# Designing a minibinder against an HTH domain protein

The target is a helix-turn-helix (HTH) domain protein, possibly one domain of a longer chain. Its site spans helices and loops bearing both acidic and basic side chains.

Target sequence: MSDEVEELRSQMNQLQDRVTELERRLDGDEETEAAEGIREFVESFDPSSHTERSLSIAYYLETYRDKEKFTVGDIEDGYRECRVKPASNMSDVLGRMEGRDWLLRDGTNGQTQLWRLTATALETVEEEINNGT

Starting binder, 67 residues: MTWREYRRLSRRERRRFRREMKRALVENGLIVEEEVADVGFDGDFAEVMPKDKNGEPDYSYRYYLLQ

In silico complex, binder last:
């Protein structure tokens, strides 16, 4: 029993390594670190709503990609990088975040609204990270 | 419950809170359990994601003001 169980566990570990390697090759290197970085960050934040997920994405963009102004499209791209479907009305999600003093409107790029995080939003996310729940 | 209070709960406690919130929404006739894929909470609103034809979340959602 123990010999067979240990052999099975070893085979499963080897298979897992092979699957991980194949997935890396299929996904390509260009997106690997950025996508896994944002996805890992967002998952550790453990969002349970679109406003929470968008908050963590926006925080990541500002903090780790030096992008403090963003569009709805940038948030939707962040969802794609996390392999999560966005809400059908992401503009409404950002509007709710604005109503909570998490976002400010910060000009436009053509007809597209530009957004940024407030100090309240940044403090909130950093407080969560430091407290480690 | 405020959002800050909710976020200070453990992951397990947050999950339990959302399940209880979903149950309350069902009991008050605000949602139908079999039609809902997931319920979220952000302090001010319950986010409701109904099931589509395949049982996956339909991102057309409704909000309920809780405060």
């Amino acid at each position: 029993m123990s010999d067979e169980v240990e052999e099975l566990r070893s085979q499963m570990n080897q298979l897992q390594d092979r699957v991980t390697e194949l997935e890396r090759r299929l996904d390509g290197d260009e997106e690997t670190e950025a996508a896994e970085g944002i996805r890992e960050f967002v998952e550790s934040f453990d969002p349970s709503s679109h406003t929470e997920r968008s908050l963590s994405i926006a925080y990541y963009l500002e903090t780790y990609r030096d992008k403090e102004k963003f569009t709805v499209g940038d948030i939707e791209d962040g969802y794609r990088e996390c392999r999560v479907k966005p809400a059908s009305n992401m503009s409404d999600v950002l509007g709710r975040m604005e109503g909570r003093d998490w976002l400010l409107r910060d000009g436009t790029n053509g007809q597209t609204q530009l957004w940024r995080l407030t100090a309240t939003a940044l403090e909130t996310v950093e407080e969560e990270i430091n407290n480690g729940t | 419950m405020t959002w800050r209070e909710y976020r200070r709960l453990s992951r397990r406690e947050r999950r339990r809170f959302r399940r209880e919130m979903k149950r309350a929404l069902v009991e008050n006739g605000l949602i139908v359990e079999e039609e809902v894929a997931d319920v979220g909470f952000d302090g001010d609103f319950a986010e409701v994601m109904p099931k589509d034809k395949n049982g996956e979340p339909d991102y057309s959602y409704r909000y309920y003001l809780l405060q």

All structures and binding outcomes here are computed predictions, untested by experiment. Each round makes replacements in the template, the best design so far, and is compared with it.

## Round 1: R7T+E47H+M49E

For R7T+E47H+M49E, which way does predicted binding move? It deteriorates sharply, leaving no reliable pose. In the template, R7 forms salt bridges with target E52 and E128, E47 pairs with target R96, and M49 grazes target H50. Losing those charge pairs may matter, but no replacement is isolated.

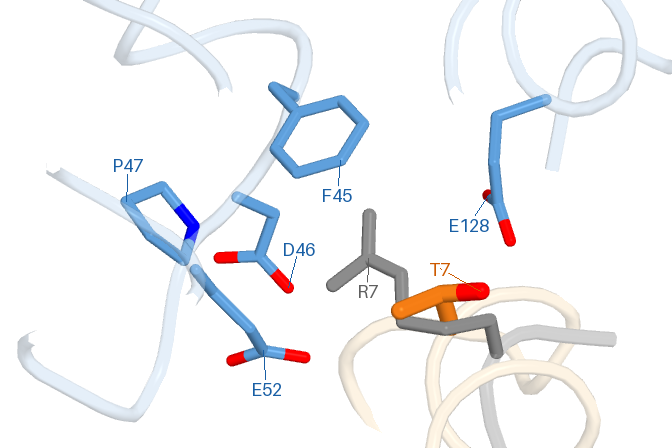
R7T overlaid on the template pose near target F45, D46, E52 and E128, with the old side chain gray, the new orange and target residues blue. Here and below, any dashes link polar atoms that lie close in one sampled model; the text follows the consensus of the predictions, so the two can differ.

## Round 2: G43E

Would G43E tighten or loosen the modelled grip? Loosen it greatly. Binder loop residue G43 brushes target R100, yet glutamate yields no dependable pose despite its complementary charge. The loop may need glycine's flexibility.

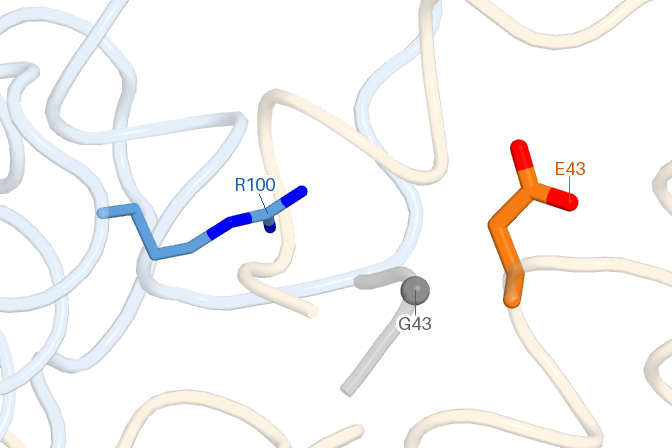
G43E overlaid on the template pose beside target R100.

## Round 3: R18K

Does R18K enhance predicted binding? No, it reduces it severely. R18, in binder helix 2, rests against target S48. Lysine keeps the charge but leaves the pose uncertain, suggesting that arginine's broad, flat tip matters.

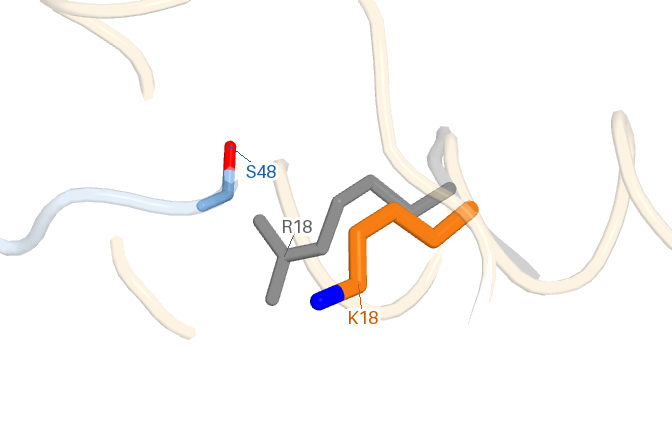
R18K overlaid on the template pose beside target S48.

## Round 4: M49Y

How does computed binding change with M49Y? It improves greatly, and this variant becomes the template. On binder strand 2, methionine grazes target H50, while tyrosine lightly meets target S48, S49 and H50. Such faint contacts do not explain the size of the gain.

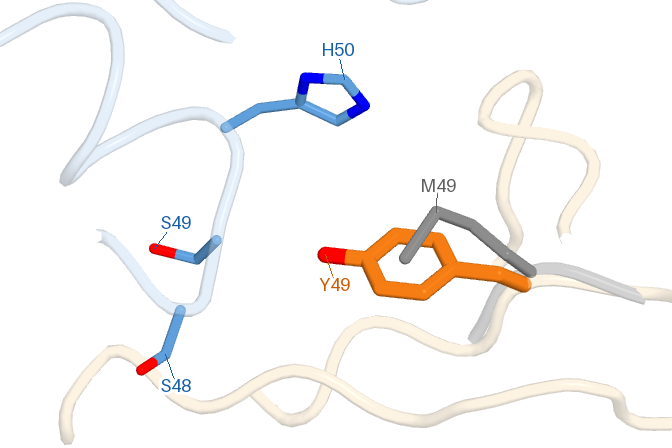
M49Y near target S48, S49 and H50, with the old binder overlaid on the new pose.

## Round 5: W3R+R23E+R62Y

Would W3R+R23E+R62Y tighten or loosen the predicted grip? Tighten it, and all three are carried forward. In binder helix 1, W3 hydrogen-bonds to target E52 and lies against target L55, R100, W102 and T124. Arginine keeps the W102 contact and forms salt bridges with target E52 and E128, despite the like charge of R100 nearby.

Binder positions 23 and 62 make no lasting contact before or after. The pose shifts: binder F41 and D42 gain hydrogen bonds to target S48 and S49, respectively, while binder R18 leaves target S48 and binder D44 loses its bridge to target R100. The new charge pairs plausibly help, though W3R is not isolated.

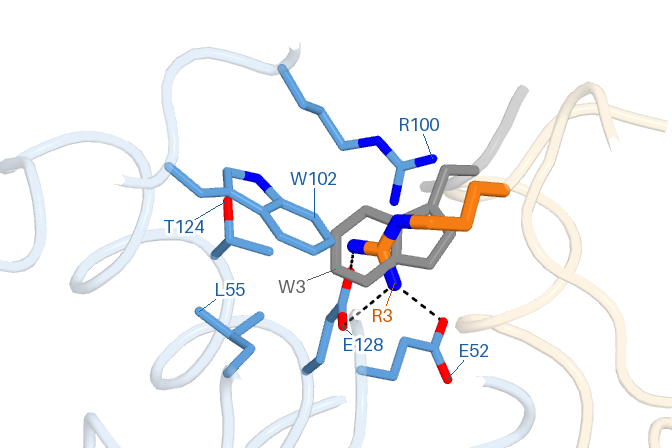
W3R among target E52, L55, R100, W102, T124 and E128.

## Round 6: R3Q+D58E+Y59T

Does R3Q+D58E+Y59T enhance modelled binding? No, it reduces it sharply. Binder Q3 hydrogen-bonds to target E52 but lacks arginine's salt bridges. In the binder loop, E58 loses aspartate's bridge to target K85, and T59 trades a backbone hydrogen bond with target H50 for packing against K85. Any of these could contribute.

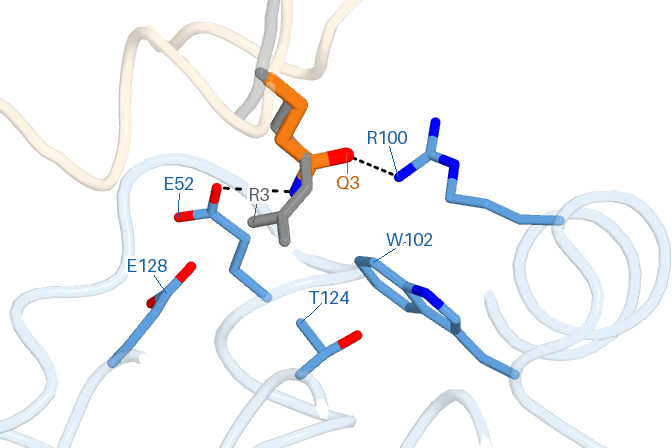
R3Q near target E52, W102 and E128.

## Round 7: F41S

Which way does F41S move predicted binding? Steeply downward, with no trustworthy pose. F41, on binder strand 1, bonds to target S48 through its backbone. Serine has the same backbone atoms, so the ring may serve to hold the strand in place.

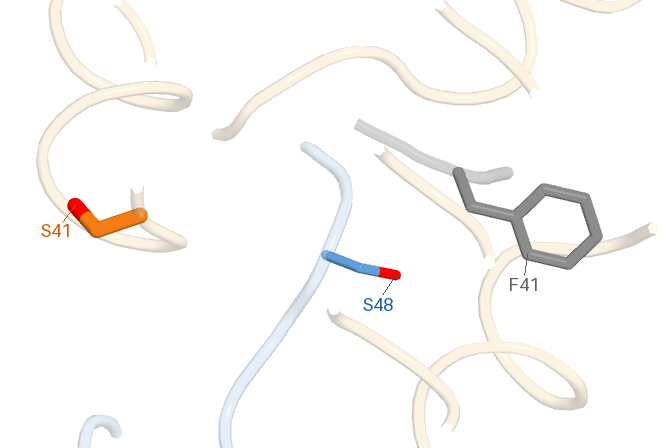
F41S overlaid on the template pose beside target S48.

## Round 8: Y6F+E47D+Y59S

Would Y6F+E47D+Y59S tighten or loosen the computed grip? Loosen it considerably. Binder F6 still meets target S48. Binder D47 gains a salt bridge to target R96 but stops packing against target H50, and binder S59 loses the backbone bond to H50. Binder R11 and R14 also lose contacts, so the cause remains unresolved.

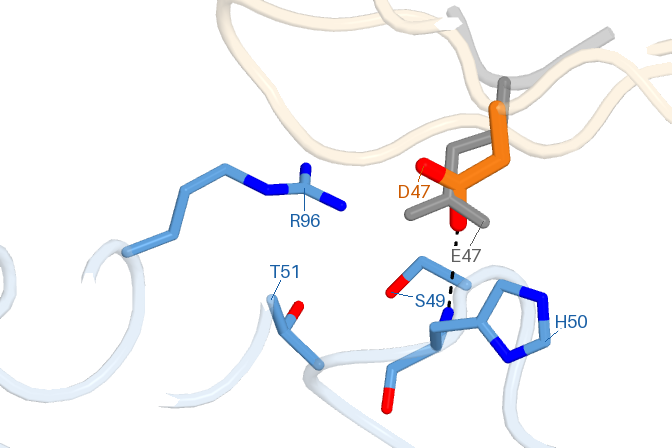
E47D near target S49, H50, T51 and R96.

## Round 9: E47Q

Does E47Q enhance predicted binding? No, it greatly reduces it. On binder strand 2, glutamine keeps the hydrogen bond to target H50's backbone but no longer packs against that residue. The pose shifts, and binder R3 loses its bridges to target E52 and E128. Glutamate's charge and length together may set the binder's orientation.

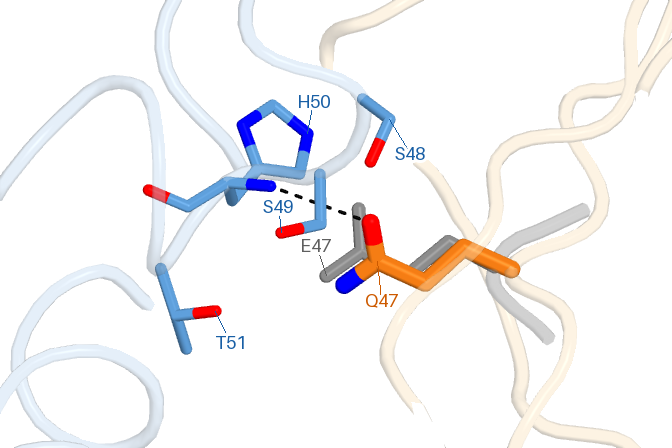
E47Q near target S48, S49, H50 and T51.

## Round 10: R14L+D42G+Y63H

What happens to modelled binding with R14L+D42G+Y63H? It deteriorates severely, and no credible pose emerges. Binder R14 pairs with target D46, while binder D42 hydrogen-bonds to target S49 and T51 and bridges target R96 and R100. Leucine and glycine cannot reproduce these side-chain bonds. Binder Y63 has no stable contact, though its replacement could also contribute.

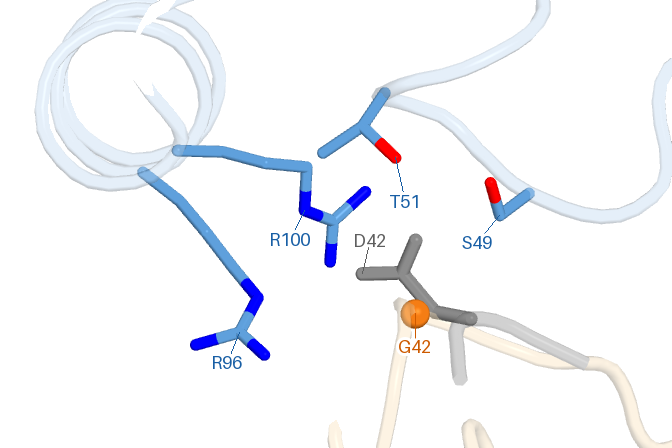
D42G overlaid on the template pose near target S49, T51, R96 and R100.

## Round 11: P50A

Would P50A tighten or loosen the predicted grip? Loosen it drastically, leaving the placement uncertain. Binder P50 has no persistent target contact, so contacts offer no explanation. Proline may help shape strand 2.

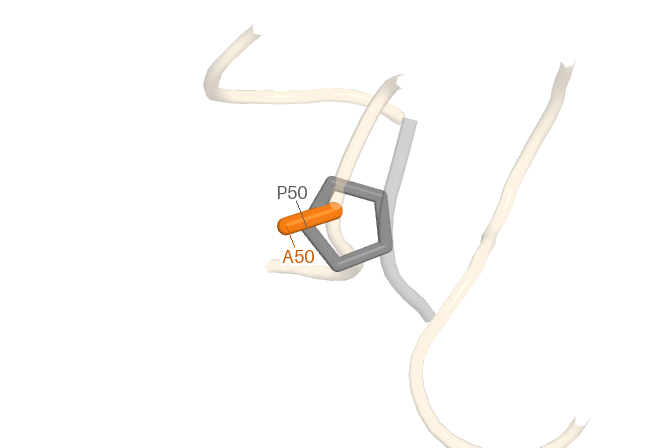
P50A, with no target residue close enough to draw.

## Round 12: R7M

Does R7M enhance computed binding? No, it reduces it substantially. Binder R7 bridges target E52 and E128 and hydrogen-bonds to the backbones of target F45 and D46. Methionine only skims the site, and binder R14 also loses hold of target D46. This acidic patch appears to need a charged hydrogen-bond donor.

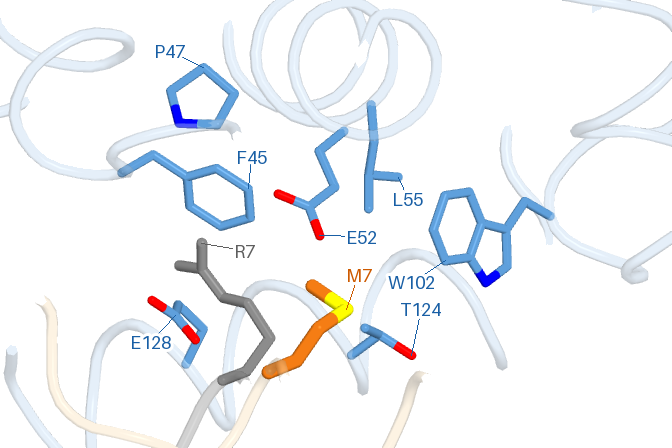
R7M near target F45, E52, T124 and E128.

## Round 13: G40L

For G40L, which way does predicted binding go? It falls steeply, with no reliable pose. G40, on binder strand 1, just reaches target S48. There may be too little room for leucine.

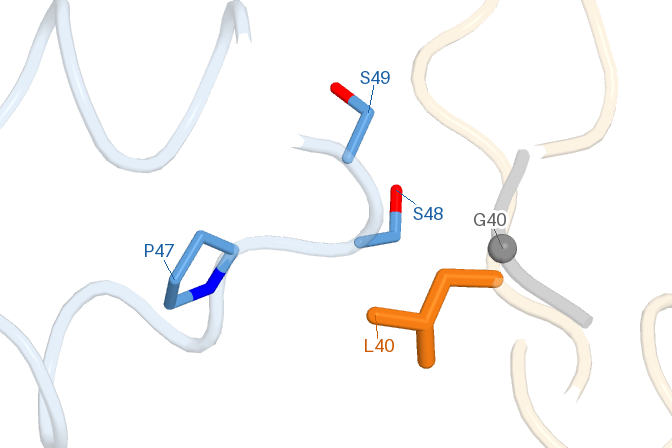
G40L overlaid on the template pose near target P47, S48 and S49.

## Round 14: Y59F

Would Y59F tighten or loosen the modelled grip? Loosen it greatly. The binder loop keeps its backbone bond to target H50, but binder R4 loses its bridge to target E127 and binder R14 stops packing against target D46. The hydroxyl seems important, though local contacts do not show why.

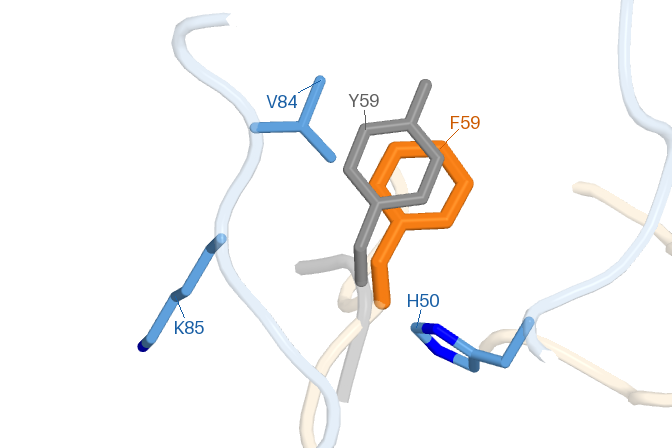
Y59F near target H50, V84 and K85.

## Round 15: Y49E

Does Y49E enhance predicted binding? No, it reduces it sharply, and the pose becomes uncertain. Binder Y49 only brushes target S48, S49 and H50. Since tyrosine also outperforms methionine, an aromatic ring may support strand 2 better than a flexible or charged chain.

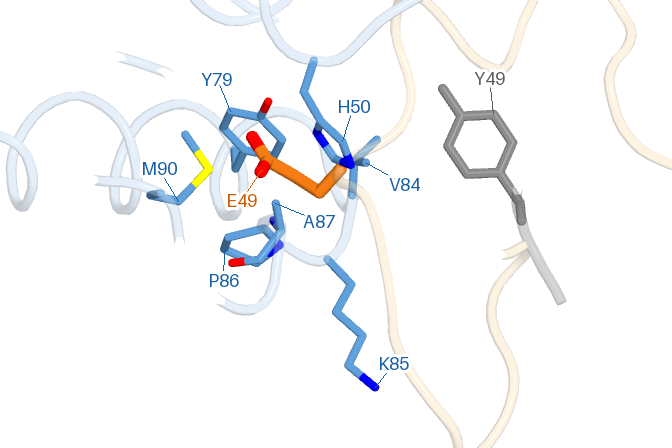
Y49E overlaid on the template pose near target H50, Y79, K85 and M90.

## Round 16: R3Y+P50L+S60Y

How does computed binding respond to R3Y+P50L+S60Y? It deteriorates greatly. Binder Y3 hydrogen-bonds to target E52 but gives up arginine's salt bridges. Binder L50, like proline, makes no lasting contact, and binder Y60 loses serine's light touch on target K85, A87 and S88. The pose shifts, costing binder Y6 and F41 contacts with target S48. No single replacement can be blamed.

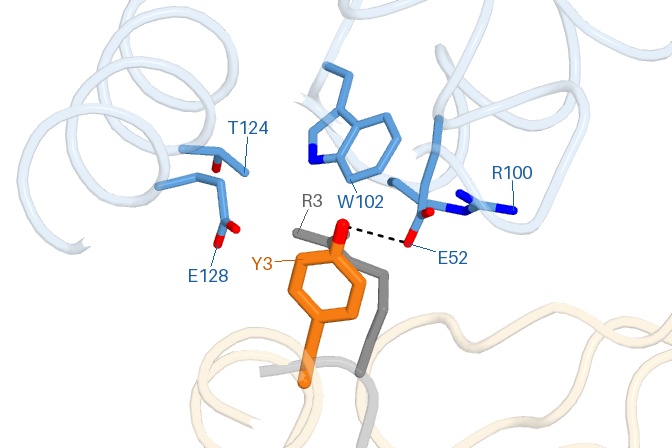
R3Y near target E52, W102, T124 and E128.

## Round 17: R3W+F17Y+F45A

Would R3W+F17Y+F45A tighten or loosen the predicted grip? Loosen it severely, with no dependable pose. The binder loses both the charge that pairs with target E52 and E128 and the ring that lies against target R96. Binder F17 has no stable target contact. This round cannot separate the three effects.

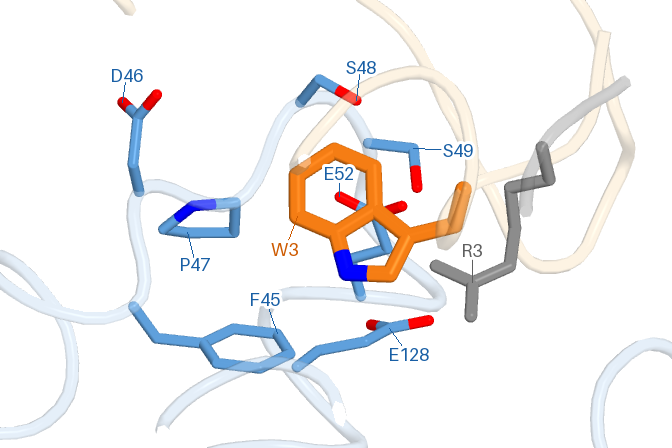
R3W overlaid on the template pose near target F45, D46, E52 and E128.

## Round 18: F45A

Does F45A alone enhance modelled binding? Yes, it does, and it joins the template. On binder strand 2, phenylalanine packs against target R96, whereas alanine hardly reaches it. Binder Y62 gains a hydrogen bond to target N89's backbone, so less bulk may let the binder settle better. The loss in round 17 therefore probably involves R3W, F17Y or both.

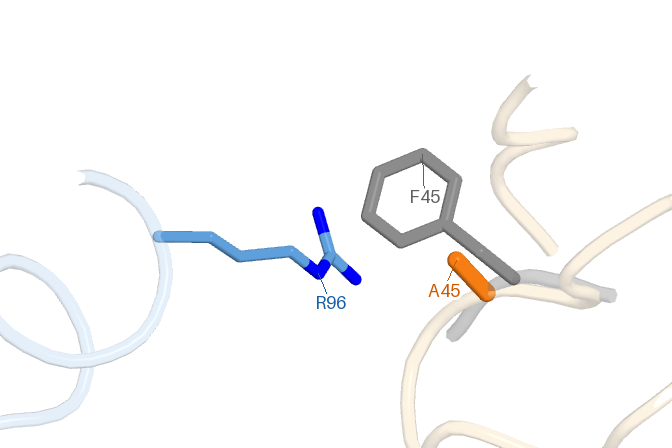
F45A beside target R96.

## Round 19: R7Y+D42N+S60Q

In which direction does R7Y+D42N+S60Q take predicted binding? Sharply downward. Binder Y7 hydrogen-bonds to target E52 but lacks arginine's salt bridges. Binder N42 retains only the backbone bond to target R100. Binder Q60 keeps its backbone bonds to target S88 but stops packing against target K85 and A87. The pose shifts, and new bridges from binder R11 and R14 to target E128 apparently cannot offset the combined losses.

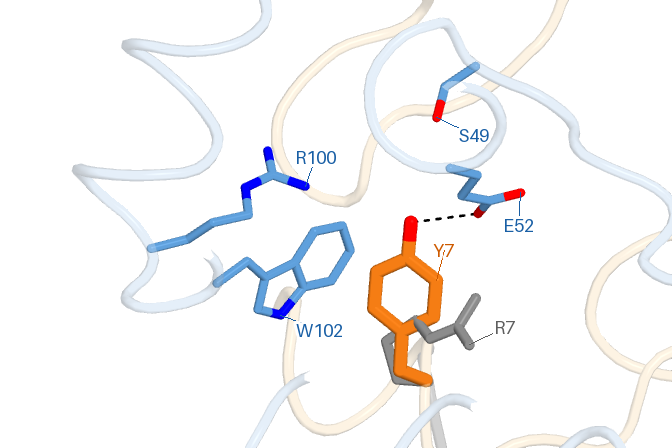
R7Y near target S49, E52, R100 and W102, with the old binder overlaid on the new pose.

## The final design and what the target wants

The best design comes from round 18 and carries W3R+R23E+F45A+M49Y+R62Y. It is predicted to bind far better than the start, with a confidently modelled interface.

Final sequence: MTRREYRRLSRRERRRFRREMKEALVENGLIVEEEVADVGFDGDAAEVYPKDKNGEPDYSYYYYLLQ

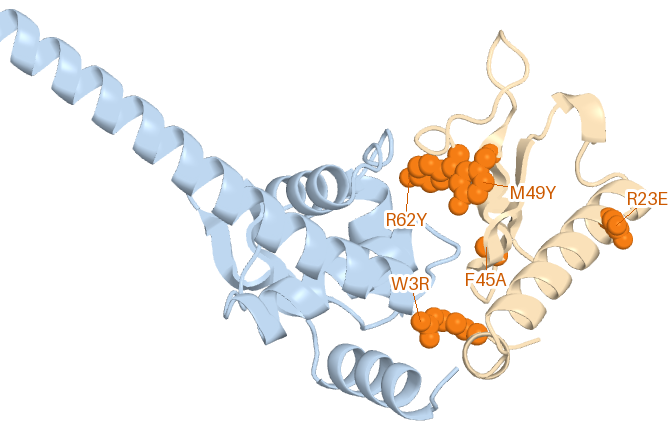
The final complex, with the target pale blue, the binder pale orange and side chains that differ from the start as orange spheres.

The predictions favor arginines on the binder's helices facing the target's acidic residues. Binder R3 and R7 pair with target E52 and E128, binder R4 and R8 with target E127, and binder R11 and R14 with target D46. The target's basic residues take aspartates: binder D42 and D44 meet target R96 and R100, and binder D58 meets target K85.

Around target S48 to H50, the models prefer a binder with arginine at 18, glycine at 40, phenylalanine at 41, glutamate at 47 and tyrosines at 49 and 59. They also favor a small alanine at binder position 45, and keeping binder G43 and P50, perhaps for backbone shape.

The predictions argue against neutralizing binder R7 or E47, adding bulk at binder position 40, or placing glutamate at binder positions 43 or 49. Even conservative replacements such as R18K and Y59F can carry a large predicted cost.